Q: The target is an S24 family peptidase from Lactobacillus: MTRKVTTIRFSGHEMEPEIMPGDTLYIEDNKHVKPGDIVITTTDDEPLVIGHYFKVNRKDVLFPSNPAYGPCILKNGEIERIIGKVIGLARSLRTEDKQHEPN

The starting antibody Fv is: VH: QVQLVQSGAEVKKPGASVKVSCKASGYTFGPYFINWVRQAPGQGLEWMGWIFPFNGGTNYAQKVQGRVTMTADTSTSTAYMDLRSLRSDDTAVYYCARLEYGSEDDDLSSRGVWGQGTTVTVSS VL: DIVMTQTPLSLSVTPGQPASISCKSSQSLLDSNGYNYLYWYLQKPGQPPQLLIYEASNRASGVPDRFSGSGSGTDFTLKISRVEAEDVGIYYCMQYYSLNITFGQGTKVEIK

Structure prediction before any mutation:
């Protein structure tokens, strides 16, 4: 694979327990999403949206792993402008990253 | 064949609970909403909520919020609707429905797959 | 919540005559791709609802061509060109624009 892979430190709770706050996400710049892929993007309304992608009744929808969070319907064209697909994660067994989140 | 088969009729007293099952077959259960819709005698269709079996996520209609729990068991492809603190006005036929495309079949006719209905009667 | 309003709520029709049912939504059901998330169902006595029309104007498989749907945005119409005895029941419009579906009140169609 020659696609660009970037990293993001995830701080949200919406993907618990599959992805935890503090996990580093490996994101492939790849717009060819398949059902079940974890997709991450920015929308007009939200600075960071993440979830499992499914097409529901012609709508592109991201479903968080944490059932306490609702699905996000992507607007027309947003699926083609995603940041990318989460292809891996790394989880620190140390707590120093949480200690480095100053105000 | 996409099919939803529901559990049998129930007679309950006020204050009791009821749990209706909805067994799915003929499609991949996880990535499709199961909607629960009820119909009181002589009344219209009333949406109660949905469950997304993939992650167990739910959303409930305001009228039943706090009294309903919807669950799914992906190993048996079965959705459940548990309604507590029953009142006489909960007497209805309860339907489960899958209202989306089938991933194994791009036939739009599968959008209207409904269970056969479960009659719940709440009386003293 | 998207409110769906049907008119009339009851319709008594001589066999072979046309029928028309209106459905209005409290907000547009049209997406930027041109799809209207409006669905028509028929519920025959003692049966679960069955799909007639999807996405405002498309007949579901096996639905006779005497049924037609039209409209866009907030105003939708179901027409039955020649009502038959088997068409008796309650017709519902349903929106699926949001994930929280809503139904119209229903239109009962009877034969005179």
């Amino acid at each position: 694979m020659t696609r660009k892979v970037t990293t993001i430190r995830f701080s949200g709770h919406e993907m618990e327990p599959e992805i935890m706050p503090g996990d580093t996400l490996y994101i492939e710049d790849n717009k060819h999403v398949k059902p079940g892929d974890i997709v991450i993007t920015t929308t007009d309304d939200e600075p960071l949206v993440i979830g499992h992608y499914f097409k529901v009744n012609r709508k592109d929808v991201l479903f968080p792993s944490n059932p306490a969070y609702g699905p996000c319907i992507l607007k027309n064209g947003e699926i083609e402008r995603i940041i990318g697909k989460v292809i891996g994660l790394a989880r620190s067994l140390r707590t120093e990253d949480k200690q480095h989140e100053p105000n | 064949q996409v099919q939803l088969v529901q559990s049998g009729a129930e007679v309950k007293k006020p204050g009791a609970s009821v749990k209706v099952s909805c067994k799915a077959s003929g499609y991949t259960f996880g990535p499709y909403f199961i909607n629960w819709v009820r119909q009181a005698p002589g009344q219209g269709l009333e949406w109660m909520g949905w469950i997304f079996p993939f992650n167990g996520g739910t959303n409930y209609a305001q009228k039943v919020q706090g009294r309903v729990t919807m669950t799914a068991d992906t190993s048996t492809s079965t959705a459940y609707m548990d309604l507590r603190s029953l009142r006489s006005d909960d007497t209805a036929v309860y339907y489960c429905a899958r209202l989306e495309y089938g991933s194994e079949d791009d036939d739009l006719s599968s959008r209207g797959v409904w269970g056969q209905g479960t009659t719940v009667t709440v009386s003293s | 919540d998207i409110v769906m309003t049907q008119t009339p709520l009851s319709l008594s029709v001589t066999p072979g005559q046309p029928a028309s049912i209106s459905c209005k939504s409290s907000q547009s059901l049209l997406d930027s791709n041109g799809y209207n998330y409006l669905y028509w169902y028929l519920q025959k006595p003692g049966q679960p609802p069955q799909l007639l029309i999807y996405e405002a104007s498309n007949r579901a498989s096996g639905v006779p061509d005497r049924f037609s749907g039209s409209g866009s945005g907030t105003d939708f119409t179901l027409k039955i060109s020649r009502v038959e005895a088997e068409d008796v029941g309650i017709y519902y419009c349903m929106q699926y624009y949001s994930l929280n579906i809503t139904f119209g009140q229903g239109t009962k169609v009877e034969i005179k």

Every structure and outcome here is predicted, and none is measured.

Numbering sequentially along each chain, the first variant has heavy-chain P to R at position 31 and L to F at position 99. The proline rests on target F54, and the leucine grazes target N57. What happens?

A: It is predicted to bind more weakly. No reliable pose emerges, so contacts cannot explain why.

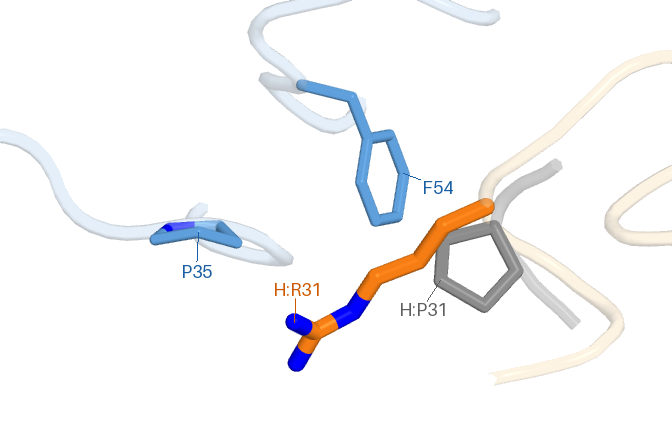
Heavy-chain P to R at position 31 is shown near target P35 and F54, with the old side chain gray, the new orange and target residues blue. Only one of the repeated predictions is pictured each time, with dashes for its possible hydrogen bonds; the description keeps to bonds found in a majority of the models.

Q: What about heavy-chain F to S at position 52, F to L at position 54 and E to L at position 100? The old residues touch target F54 and F63, H52 and F54, and V56, respectively.

A: Predicted binding is far weaker, with no dependable pose. Removing two rings from an aromatic patch may be responsible.

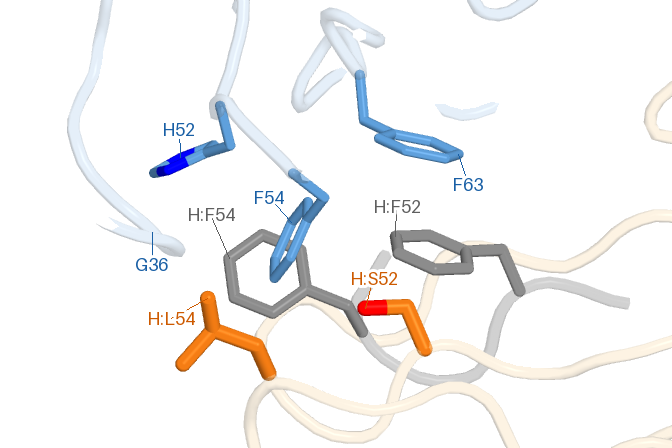
The heavy-chain replacements at 52 and 54 appear with target H52, F54 and F63.

Q: Next come light-chain S to R at position 32 and L to T at position 99. The serine hydrogen-bonds to target N76, and the leucine lies against target P71 and I73.

A: This variant is far inferior by the score. Its placement is uncertain, but polar threonine may suit that hydrophobic spot poorly.

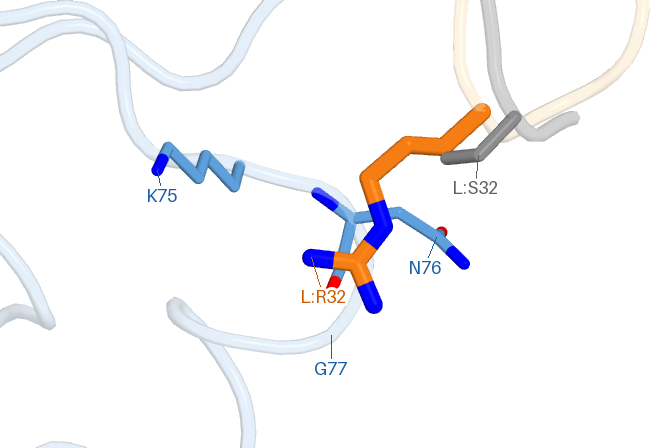
Light-chain S to R at position 32 is overlaid on the earlier pose, beside target K75, N76 and G77.

Q: And heavy-chain R to I at position 111 with light-chain Y to L at position 97? The arginine has no stable target contact, and the tyrosine brushes target K59.

A: The pair is predicted to bind far more tightly and becomes the running best. Light-chain L97 hydrogen-bonds through its backbone to target K59, while light-chain S32 and N33 gain contacts with target N76. Heavy-chain I111 stays off the interface. The loops may settle better, though neither replacement can take sole credit.

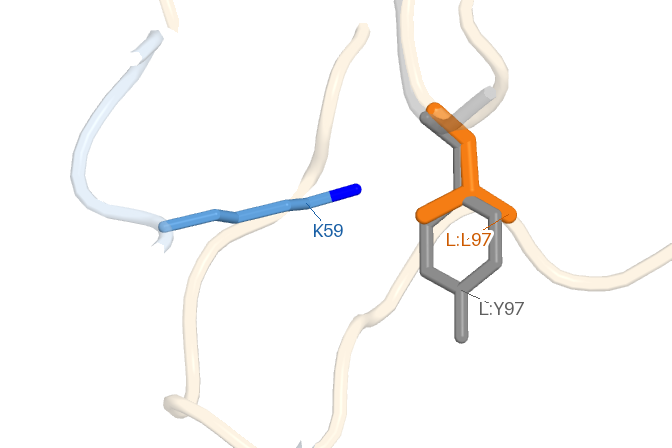
Light-chain Y to L at position 97 is shown with target K59.

Q: What of heavy-chain G to F at position 102 with light-chain N to D at position 33? The glycine skims target K55, and the asparagine leans on target N76.

A: They are predicted to diminish binding. The phenylalanine meets target R58 and the aspartate forms a salt bridge with target K59, but light-chain S32 and L97 lose hydrogen bonds, perhaps outweighing those gains.

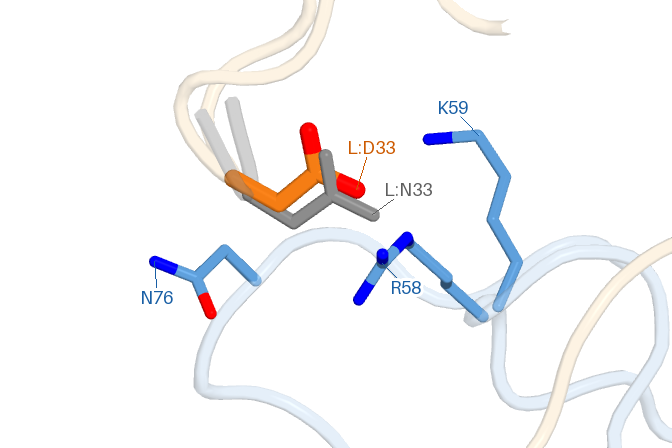
Light-chain N to D at position 33 appears among target R58, K59 and N76.

Q: Consider heavy-chain F to M at position 52, with light-chain E to D at position 55 and Y to T at position 96. The phenylalanine touches target F54 and F63, the glutamate pairs with target R58, and the tyrosine contacts target N57.

A: Modelled binding is much weaker. Methionine keeps only target F63, and aspartate loses the salt bridge, probably for lack of reach. Threonine's hydrogen bond to target N57 apparently cannot compensate.

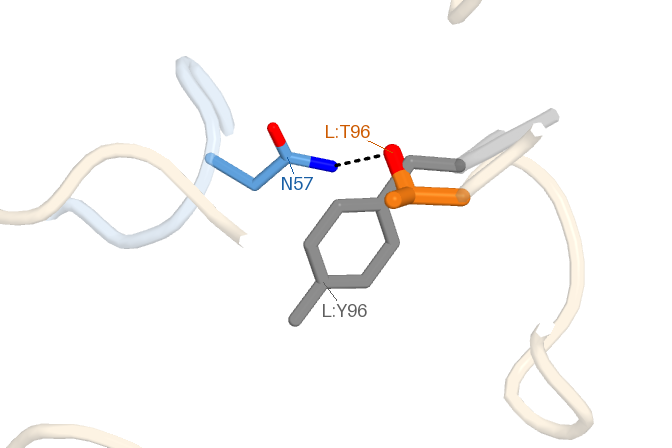
Light-chain Y to T at position 96 is drawn beside target N57.

Q: How about heavy-chain F to W at position 52, on that same aromatic pair, plus light-chain L to Q at position 97, whose backbone bonds to target K59?

A: The result is far inferior by the score and lacks a trustworthy pose. Tryptophan might be too bulky, but its effect is not isolated.

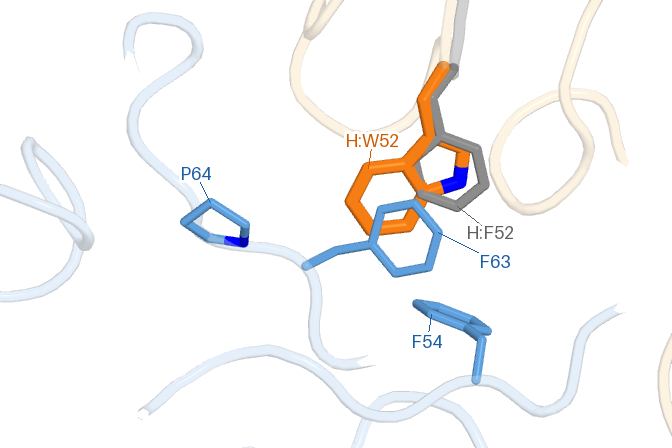
Heavy-chain F to W at position 52 appears with target F54, F63 and P64.

Q: Now take heavy-chain F to Y at position 54 and light-chain L to D at position 97. The ring sits against target H52 and F54, and the leucine backbone bonds to target K59.

A: These are predicted to diminish binding greatly. Tyrosine adds a hydrogen bond to target H52, and aspartate keeps the backbone bond. However, light-chain S32 and N33 lose contacts with target N76, suggesting a shifted loop.

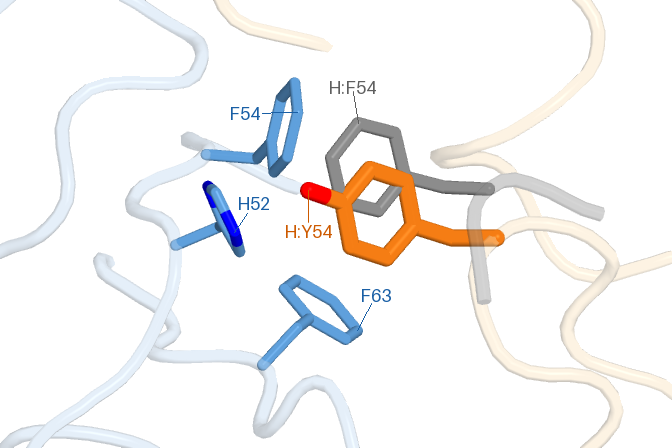
Heavy-chain F to Y at position 54 is shown with target H52, F54 and F63.

Q: And heavy-chain G to F at position 102 with light-chain L to R at position 97? The glycine grazes target K55, and the leucine has its bond to target K59.

A: Much weaker binding is predicted, without a credible pose. Repulsion between the arginine and target K59 is one possibility.

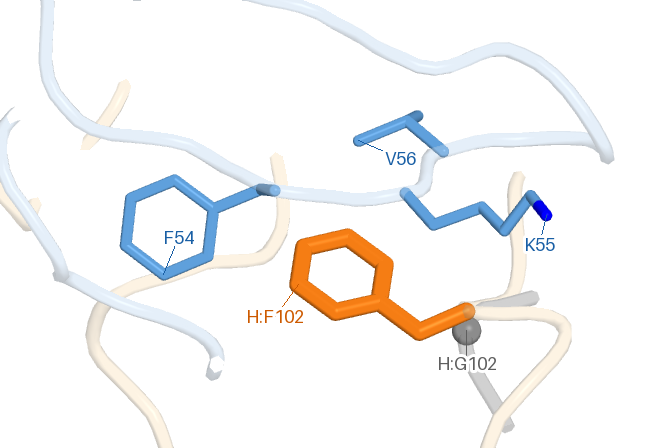
Heavy-chain G to F at position 102 appears near target F54, K55 and V56.

Q: What about heavy-chain F to L at position 33, G to F at position 102 and I to Y at position 111? The first touches target V56 and F63, the second skims target K55, and the third has no lasting contact.

A: This variant is superior by the score and becomes the running best. Heavy-chain L33 retains target V56, F102 lies against target R58, and Y111 still has no steady partner. Light-chain Y37, Y39 and L99 gain contacts with target R58, N57 and V56, respectively. A closer fit around this stretch may outweigh the contacts lost, including those with target N76.

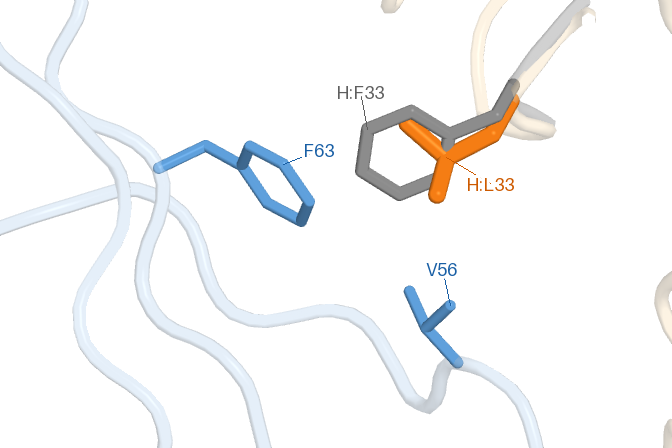
Heavy-chain F to L at position 33 is drawn with target V56 and F63.

Q: Then come heavy-chain L to F at position 33 and G to D at position 57. The leucine contacts target V56, and the glycine brushes target P67.

A: Predicted binding drops sharply, and the pose is unresolved. Earlier designs accommodate this phenylalanine, so suspicion leans toward the aspartate, although the surroundings have changed.

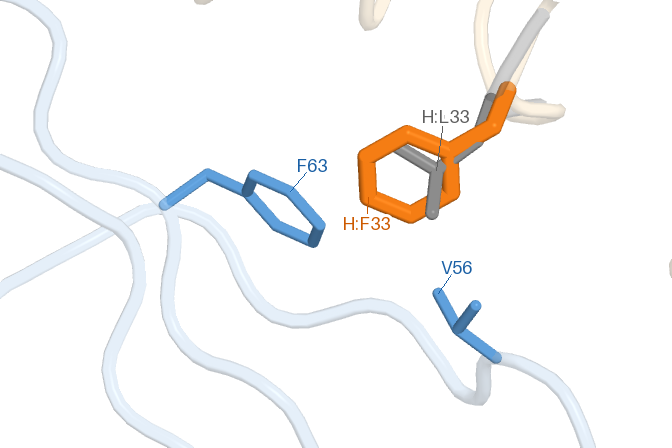
Heavy-chain L to F at position 33 appears beside target V56 and F63.

Q: What follows from heavy-chain F to N at position 52 and light-chain Y to L at position 96? The phenylalanine covers target F54 and F63, while the tyrosine touches target N57 and bonds to it through its backbone.

A: The variant is predicted to bind far more weakly. Leucine still contacts target N57, but asparagine scarcely reaches target F63, and light-chain D31 loses its salt bridge to target K59. Lost aromatic packing probably contributes.

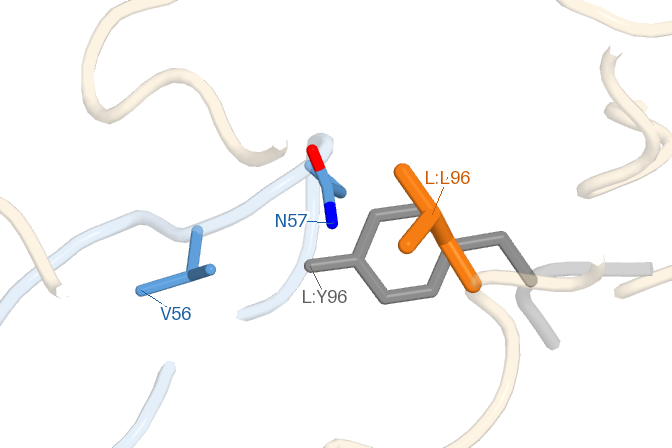
Light-chain Y to L at position 96 is shown with target V56 and N57.

Q: And heavy-chain F to Y at both positions 52 and 54? Together those rings touch target H52, F54 and F63.

A: That is far inferior by the score. The packing persists, with an added hydrogen bond to target H52, but light-chain D31 and L97 lose their bonds to target K59. Accommodating the hydroxyls may displace the binder.

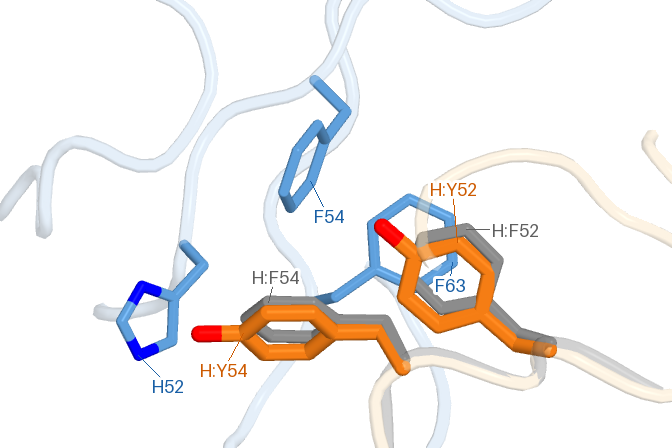
Both heavy-chain F to Y replacements appear with target H52, F54 and F63.

Q: Next are heavy-chain F to L at position 54 and G to Y at position 57, with light-chain S to N at position 32. The ring contacts target H52 and F54, while the others graze target P67 and N76, respectively.

A: Binding is predicted to be much weaker. Tyrosine spreads over target residues including F63, P67 and P71, and asparagine engages target N76. Yet the new leucine misses target H52, and light-chain L99 leaves target P71. The added contacts seem not to repay those lost.

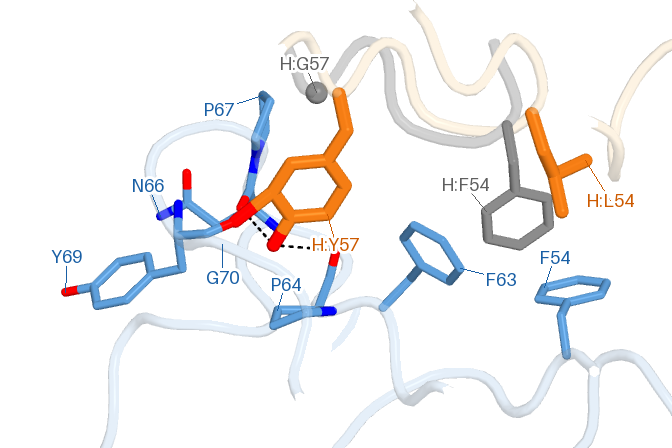
The heavy-chain replacements at 54 and 57 are drawn near target F54, F63, P67 and Y69.

Q: What about heavy-chain S to D at position 103 and light-chain N to D at position 33? The serine has no persistent contact, and the asparagine brushes target R58 and N76.

A: They are predicted to boost binding, and both are kept. Neither gains a contact, though the heavy-chain Y101 backbone regains a hydrogen bond to target N57. Longer-range attraction to target R58 and K59 may help, but the same light-chain replacement appears in an inferior variant, so context may matter.

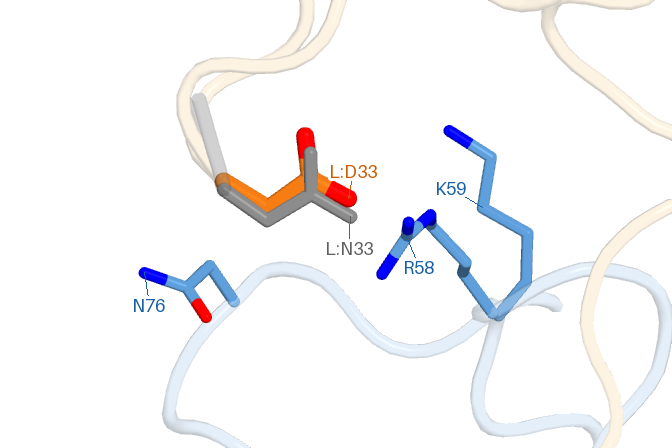
Light-chain N to D at position 33 is shown near target R58, K59 and N76.

Q: Which design is best overall?

A: That last variant, which is far superior to the start by the score and has a confidently predicted interface. It carries heavy-chain L33, F102, D103 and Y111, with light-chain D33 and L97: VH: QVQLVQSGAEVKKPGASVKVSCKASGYTFGPYLINWVRQAPGQGLEWMGWIFPFNGGTNYAQKVQGRVTMTADTSTSTAYMDLRSLRSDDTAVYYCARLEYFDEDDDLSSYGVWGQGTTVTVSS VL: DIVMTQTPLSLSVTPGQPASISCKSSQSLLDSDGYNYLYWYLQKPGQPPQLLIYEASNRASGVPDRFSGSGSGTDFTLKISRVEAEDVGIYYCMQYLSLNITFGQGTKVEIK

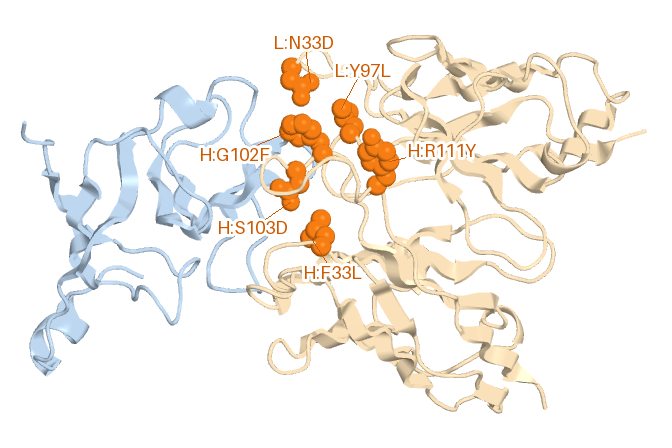
The final complex shows the target in pale blue, the binder in pale orange and side chains differing from the start as orange spheres.

Q: What does this target want from a binder?

A: The predictions favor phenylalanines at heavy-chain 52 and 54 against target H52, F54 and F63. Hydrophobic side chains at heavy-chain 33 and 50 and light-chain 99 cover target V56, P71 and I73.

Around target N57, R58 and K59, they favor rings and acids. Heavy-chain Y101 and F102 and light-chain Y35, Y37, Y39 and Y96 supply packing and hydrogen bonds, while light-chain E55 and D31 supply salt bridges. Leucine is favored at light-chain 97.

They disfavor variants that alter heavy-chain F52 or F54, shorten light-chain E55, or put polar or charged residues at light-chain 97 or 99, although every replacement comes in combination with others. Extra contacts are no guarantee of tighter predicted binding when established ones are lost.